# Mutational analysis of a nanobody against a Solirubrobacter response regulator

The target is a response regulator receiver domain-containing protein from Solirubrobacter.

Target sequence: MPELPSALVVDDDPVSLMLLSAWATGAGLKPATATDGLQAHRILLSGLKPAVIVTDIEMPKLDGHALIKRVRENVALSTIPVIVVSSQPPEDEHEADHWFGKGDSARVTSVLRAVAAAAG

Starting nanobody, numbered sequentially along the chain: QVQLVESGGGLVQAGGSLRLSCAASRSISKNYVMGWYRQAPGKQRELVADIYPEDVTNYADSVKGRFTIARDNAKNTAYLQMNSLKPEDTAVYYCNARDVLSFREKLWGQGTQVTVSS

A model of the two together, with the target as the first chain:
């Protein structure tokens, strides 16, 4: 009866946000959603402690790289696994734990299930 | 600390087969991604294949249909079956393992040479 672990899902495209949320739910995580990096950062500062962050890169206000930087610089958040799901290829220097394409549901859900199991 | 030991490399004629093994010193089956990278002289190290939890596999385009990655979680070992080898496959092959929950702890083997002669 424990509460499901949370996934913070961040994407400014509503179709992508719905899809990523469904993948998180299917993996046994409770999605919390944000439409840009600034909203995501505010949710993290409000006390949500997600088991994983799933984020796009190209977003208004605060992009995914800037969001990840803030997560890594905050000791309380710095070890949260971060998955980038983006149409852009991985950049040479990034601080995400995983970087996948938008169509790579198999690897994304494999990682999400592993996270859910470790948190439970 | 998990240590990785590769074996199975060698010299083989074009069209031949080799099977690489990578044994881990402790159990890593549930949360690790295991994979094979290769590096030819003067080139950058490139991903060949990796295997994610629940045996989700991923292959470089250049090896699809010829190479198969698998793992045996009871033996803490990943395998790369390499068929229809080409001279272009000549490289040092490195085993890699990383915890899916913490990307920063990457483990590398020492490498095994694969040489494919014409």
């Amino acid at each position: 009866m424990p509460e499901l672990p949370s996934a913070l899902v961040v994407d400014d495209d509503p179709v992508s946000l719905m899809l990523l949320s469904a993948w998180a739910t299917g993996a046994g995580l409770k999605p919390a959603t944000a439409t840009d990096g600034l909203q995501a950062h505010r949710i993290l500062l409000s006390g949500l402690k997600p088991a994983v962050i799933v984020t796009d890169i190209e977003m208004p206000k605060l992009d995914g790289h800037a969001l990840i930087k803030r997560v890594r610089e905050n000791v309380a958040l710095s070890t949260i696994p971060v998955i980038v799901v983006s149409s852009q290829p991985p950049e040479d220097e990034h601080e995400a734990d995983h970087w996948f394409g938008k169509g790579d549901s198999a690897r994304v859900t494999s990682v999400l299930r592993a996270v859910a199991a470790a948190a439970g | 600390q998990v240590q990785l030991v590769e074996s199975g490399g060698g010299l083989v004629q074009a069209g031949g087969s080799l099977r690489l093994s990578c044994a881990a010193s402790r159990s890593i089956s549930k949360n690790y991604v295991m994979g094979w990278y290769r590096q030819a002289p003067g080139k950058q190290r490139e991903l060949v294949a990796d295997i994610y939890p629940e045996d989700v596999t991923n292959y470089a385009d250049s090896v699809k249909g010829r190479f198969t990655i698998a793992r045996d979680n009871a033996k803490n070992t990943a395998y790369l079956q390499m068929n229809s080898l080409k001279p272009e496959d000549t490289a040092v092959y490195y085993c890699n393992a990383r915890d899916v929950l913490s990307f920063r702890e990457k483990l590398w083997g020492q490498g095994t040479q694969v040489t494919v002669s014409s």

All structures and binding outcomes described here are computational predictions, and none has been measured experimentally.

## 1. R98→L/V100→N

Computed binding goes down sharply with the CDR3 mutations R98→L/V100→N. In the starting design, the initial reference, nanobody V100 rests against target H98 and V111 and forms a backbone hydrogen bond to H98, while R98 only grazes the target. The mutant cannot be placed reliably, and the two mutations' effects cannot be separated.

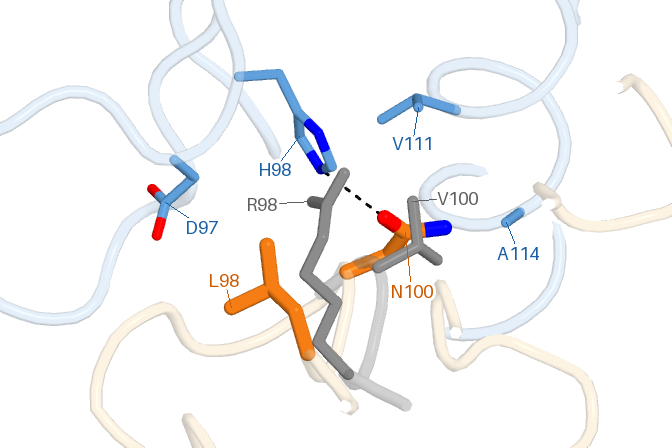
R98→L/V100→N near target D97, H98 and V111, with old side chains gray, new ones orange and target residues blue. These views use one predicted model apiece and draw its polar contacts as dashes; the text counts only contacts that most of the models share.

## 2. Y52→R

Y52→R, in CDR2, is computed to be strongly unfavorable. The tyrosine lies against target F100, R107 and V111, whereas the mutant has no dependable binding mode. A positive charge probably suits neither the hydrophobic surface nor the neighboring target arginine.

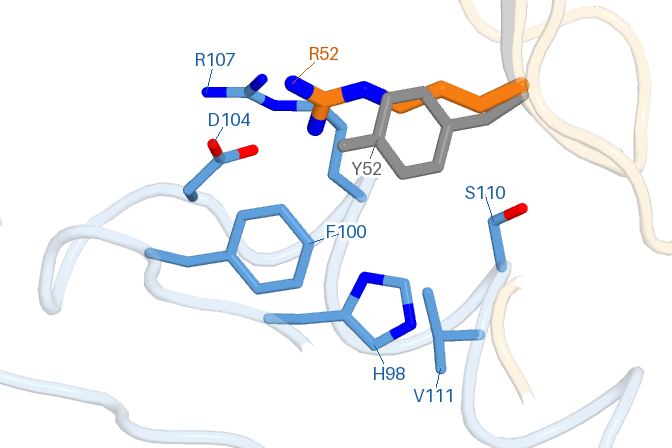
Y52→R overlaid on the reference pose, with target F100, R107 and V111.

## 3. D50→G/P53→S

The CDR2 mutant D50→G/P53→S underperforms badly in silico. In the reference, D50 skims target R107 and the P53 backbone hydrogen-bonds to target S110. The mutant's placement is uncertain, although either mutation could plausibly loosen the loop.

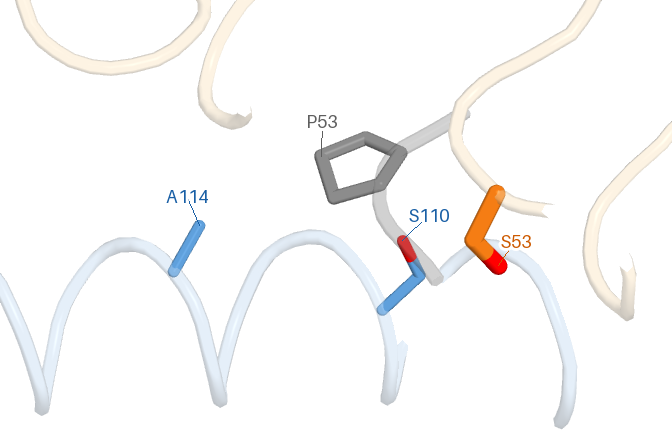
P53→S overlaid on the reference pose, with target S110 and A114.

## 4. N31→D/P53→K

N31→D/P53→K is predicted to destabilize the complex severely. N31, in CDR1, originally just reaches target A114, and no trustworthy model shows the new contacts. Removing the proline may again disturb CDR2, but either new charge could also contribute.

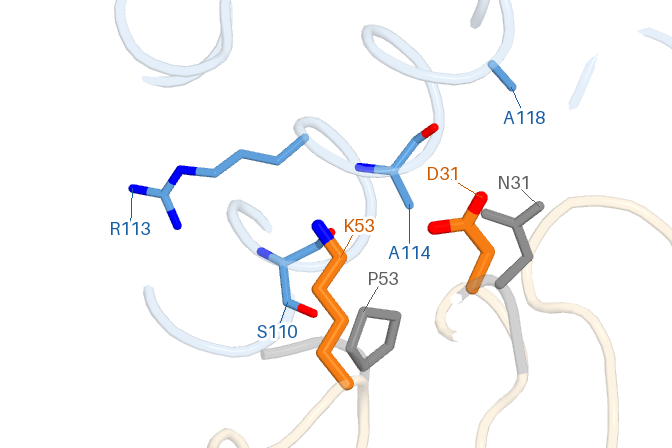
N31→D/P53→K overlaid on the reference pose, with target S110, R113 and A114.

## 5. E54→N/F103→R

Computed binding goes down with E54→N/F103→R. Nanobody position 54 loses its salt bridge to target R113. In CDR3, R103 keeps the phenylalanine's contact with target D97 and hydrogen-bonds to the target E95 backbone, but sits close to target R72. The lost ion pair, the like-charge repulsion or both may be responsible.

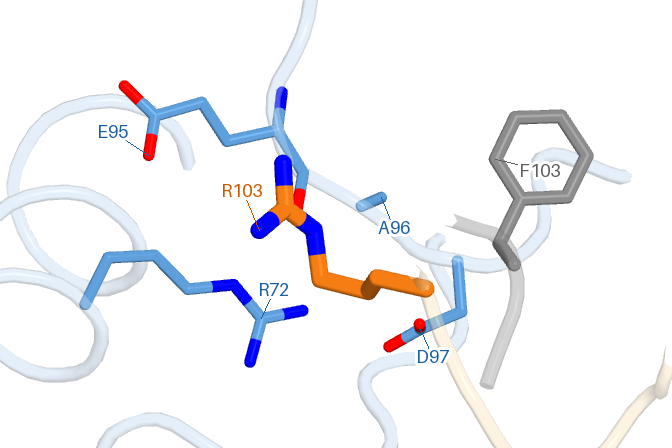
F103→R beside target R72, E95 and D97.

## 6. P53→D/L101→K/F103→W

P53→D/L101→K/F103→W is computed to be highly unfavorable. Nanobody L101 originally covers target V115 and A118, a nonpolar patch likely to be a poor setting for lysine. With no reliable mutant complex, however, the other mutations remain equally suspect.

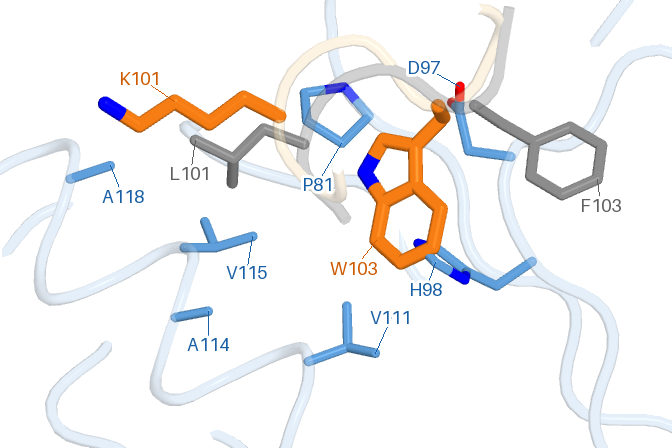
L101→K/F103→W overlaid on the reference pose, with target D97, V115 and A118.

## 7. Y52→H/P53→V/N58→D

Computed binding falls steeply with Y52→H/P53→V/N58→D. The mutations shrink the aromatic ring, remove the proline and alter nanobody N58, which lies against target R107. No credible arrangement emerges, so the loss cannot be traced to one residue.

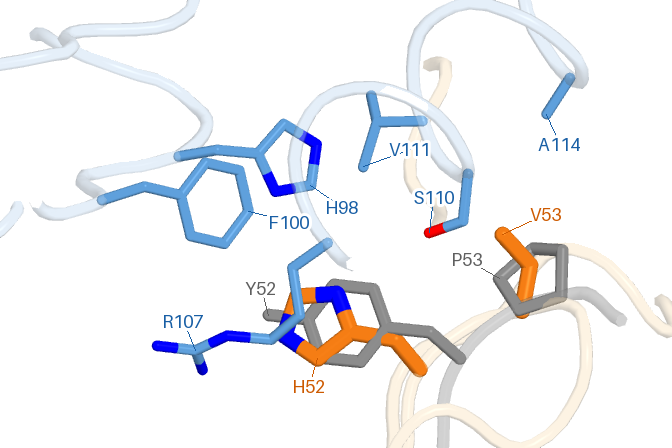
Y52→H/P53→V near target F100, R107 and S110.

## 8. V100→S

V100→S leaves computed binding about unchanged, and the reference keeps valine. Serine gives up the packing against target H98 and V111 but preserves the backbone hydrogen bond to H98. The main chain may therefore matter more here than the side chain's packing.

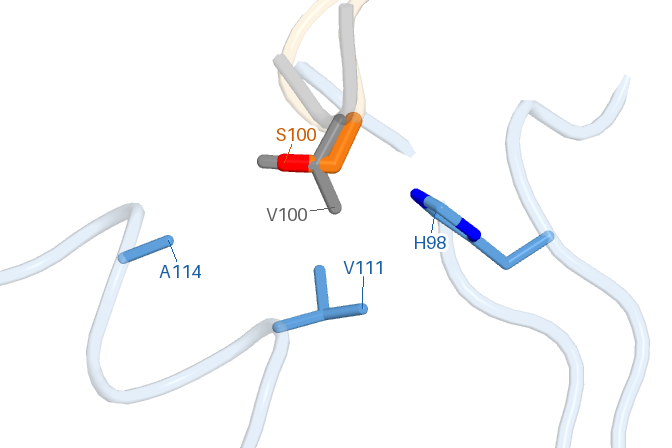
V100→S beside target H98, V111 and A114.

## 9. V100→Y

V100→Y is predicted to destabilize the complex greatly, leaving no well-defined binding mode. Given the tolerance for serine, tyrosine is probably too large for the space beside target H98 and V111.

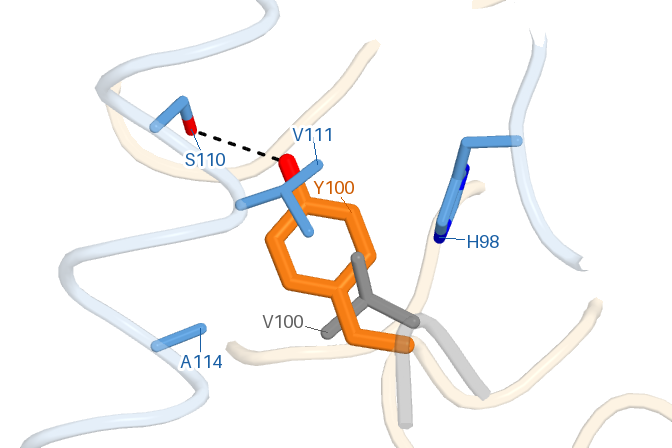
V100→Y beside target H98, V111 and A114.

## 10. N31→L/F103→M

N31→L/F103→M outperforms the starting design in silico and becomes the reference. L31 settles against target A114, which asparagine only brushed, and M103 maintains contact with target D97. Nanobody E54 also gains packing against target R113. The nonpolar match at position 31 is a plausible cause, though neither mutation is tested alone.

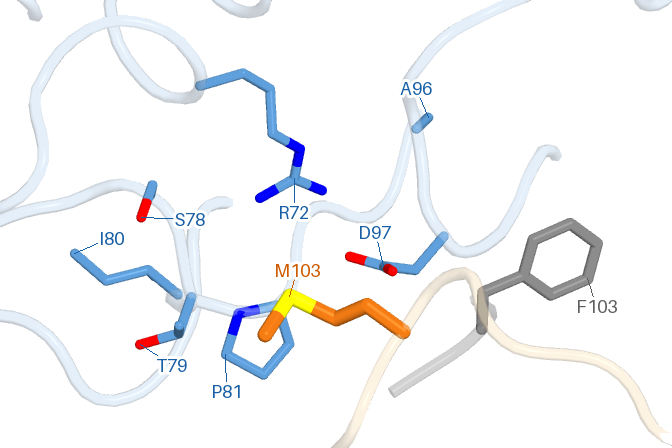
F103→M near target R72, P81 and D97.

## 11. Y52→F/S102→T/M103→Y

Y52→F/S102→T/M103→Y is computed to be unfavorable. F52 retains its contacts with target F100, R107 and V111, Y103 still meets target D97, and T102 newly grazes that aspartate. Nanobody V100 loses its packing against target H98, but these modest differences do not clearly explain the decline.

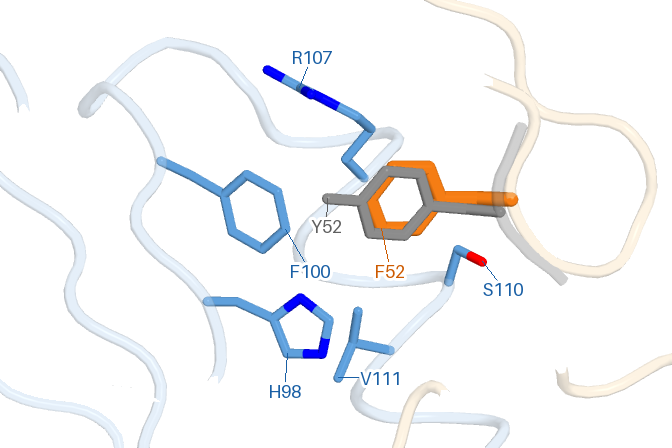
Y52→F among target F100, R107 and V111.

## 12. Y52→S/R98→F/R104→Y

Computed binding drops markedly with Y52→S/R98→F/R104→Y. In the reference, R98 has no persistent partner and R104 lies near target R72 and E95. The mutant cannot be positioned with confidence. Losing the ring that meets target F100 is a likely cost, though it is not isolated here.

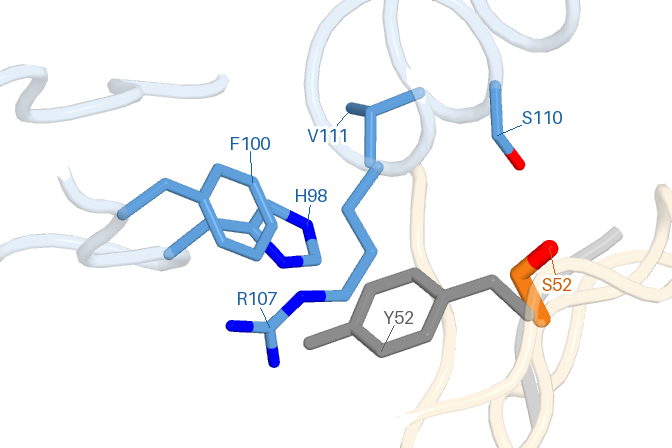
Y52→S overlaid on the reference pose, with target F100, R107 and V111.

## 13. N58→P/L101→P

N58→P/L101→P underperforms by a wide margin in silico. P58 still contacts target R107, but P101 only skims target V115, where leucine was seated. Nanobody E54, V56 and V100 also lose some packing, although V100 gains target A114. The prolines may reshape the loops as well as remove hydrophobic contact.

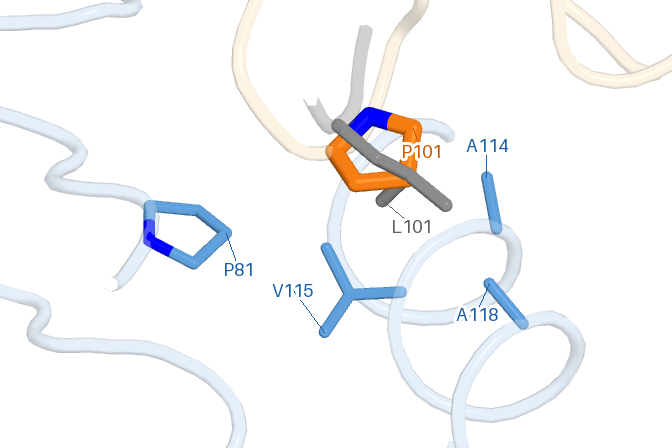
L101→P near target P81, V115 and A118.

## 14. M103→N

M103→N is predicted to stabilize the complex and is carried into the reference. Asparagine stays against target D97 and adds a hydrogen bond to it through the nanobody backbone. A shorter, polar residue may let CDR3 fit this acidic loop more closely. Nanobody V100 again loses its packing against target H98, which thus appears dispensable.

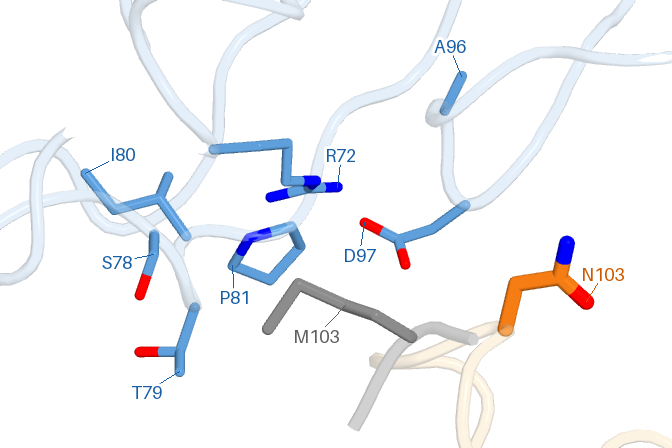
M103→N near target R72, A96 and D97.

## 15. Y52→F/N103→Y

Computed binding goes down with Y52→F/N103→Y. F52 additionally reaches target H98, and Y103 keeps the backbone bond to target D97 while spreading over E95 and A96. Nanobody D50 gains a salt bridge to target R107, and L101 exchanges target P81 for A114. These contacts, mostly gains, do not account for the outcome.

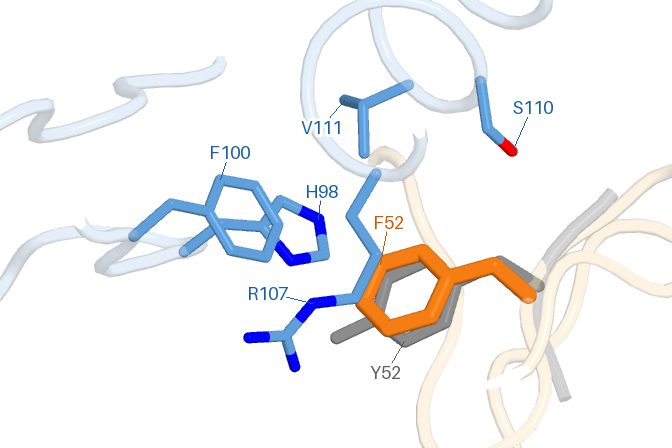
Y52→F among target H98, F100 and R107.

## 16. V56→T/V100→T/R104→D

V56→T/V100→T/R104→D is computed to be very unfavorable. T56 keeps target A106 and R107 but loses S110, while T100 retains valine's contacts and adds target A114. Nanobody D104 removes the like-charge pairing with target R72 but finds no lasting partner, and L101 leaves target P81. Reduced packing and added polarity may both contribute.

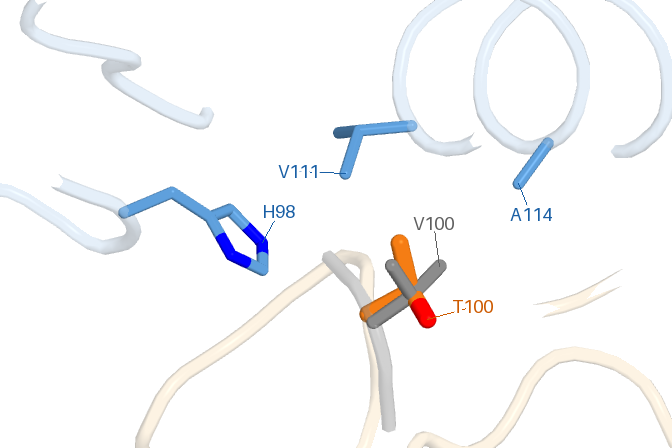
V100→T beside target H98, V111 and A114.

## 17. E54→Y/V100→L

E54→Y/V100→L underperforms the reference in silico. Y54 touches target R113 but cannot replace the salt bridge. L100 gains packing against target H98 and A114, while nanobody R98 loses hydrogen bonds to target H98 and the D97 backbone. The extra packing apparently fails to repay these polar losses.

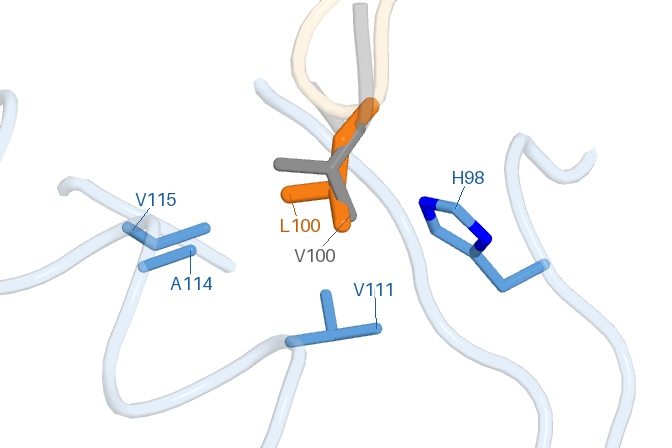
V100→L beside target H98, V111 and A114.

## 18. Y52→F/R98→G/S102→T

Computed binding goes up with Y52→F/R98→G/S102→T, which becomes the reference. F52 adds contact with target H98, G98 gives up the arginine's hydrogen bonds, and T102 remains peripheral. Nanobody D50 forms a salt bridge to target R107, and N103 gains packing against target H98 and a hydrogen bond to the D97 backbone. Glycine may let CDR3 settle differently, but no mutant isolates its effect.

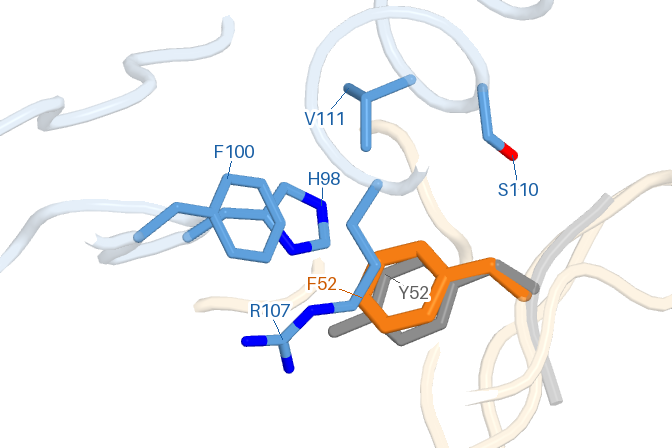
Y52→F among target H98, F100, R107 and V111.

## The final design and the target's preferences

The best design is mutant 18, which carries N31→L/Y52→F/R98→G/S102→T/F103→N and far outperforms the starting nanobody in silico.

Final sequence: QVQLVESGGGLVQAGGSLRLSCAASRSISKLYVMGWYRQAPGKQRELVADIFPEDVTNYADSVKGRFTIARDNAKNTAYLQMNSLKPEDTAVYYCNAGDVLTNREKLWGQGTQVTVSS

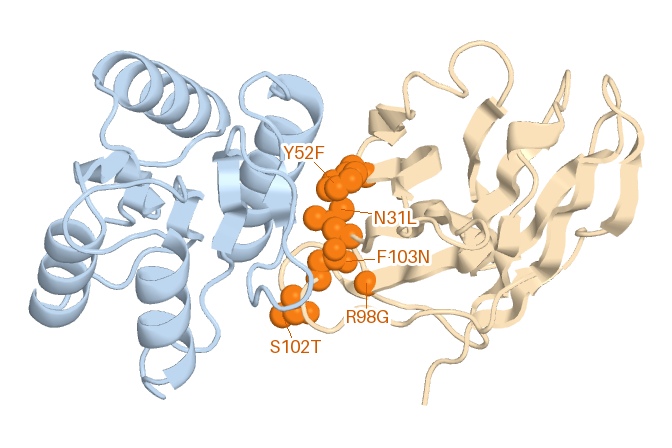
The final complex, with the target pale blue, the nanobody pale orange and the mutated side chains as orange spheres.

In CDR2, the predictions favor tyrosine or phenylalanine at position 52, against target F100, R107 and V111. Acidic D50 and E54 flank it and pair with target R107 and R113, while nanobody V56 and N58 lie along the same helix. Proline seems worth keeping at 53, whose backbone bonds to target S110, although it is only ever replaced alongside other mutations. In CDR1, leucine at 31 appears to suit target A114.

In CDR3, the predictions favor a small residue at 100, valine or serine, with its backbone bonded to target H98. They also favor leucine at 101 against target P81 and V115, and asparagine at 103 beside target D97. Nanobody R104 forms a salt bridge to D97 in the final model despite its proximity to target R72.

The clearest changes to avoid, according to the predictions, are arginine at nanobody position 52 and tyrosine at 100. Combined mutants also argue, less directly, against tyrosine at 103, lysine or proline at 101, and loss of the acid at 54.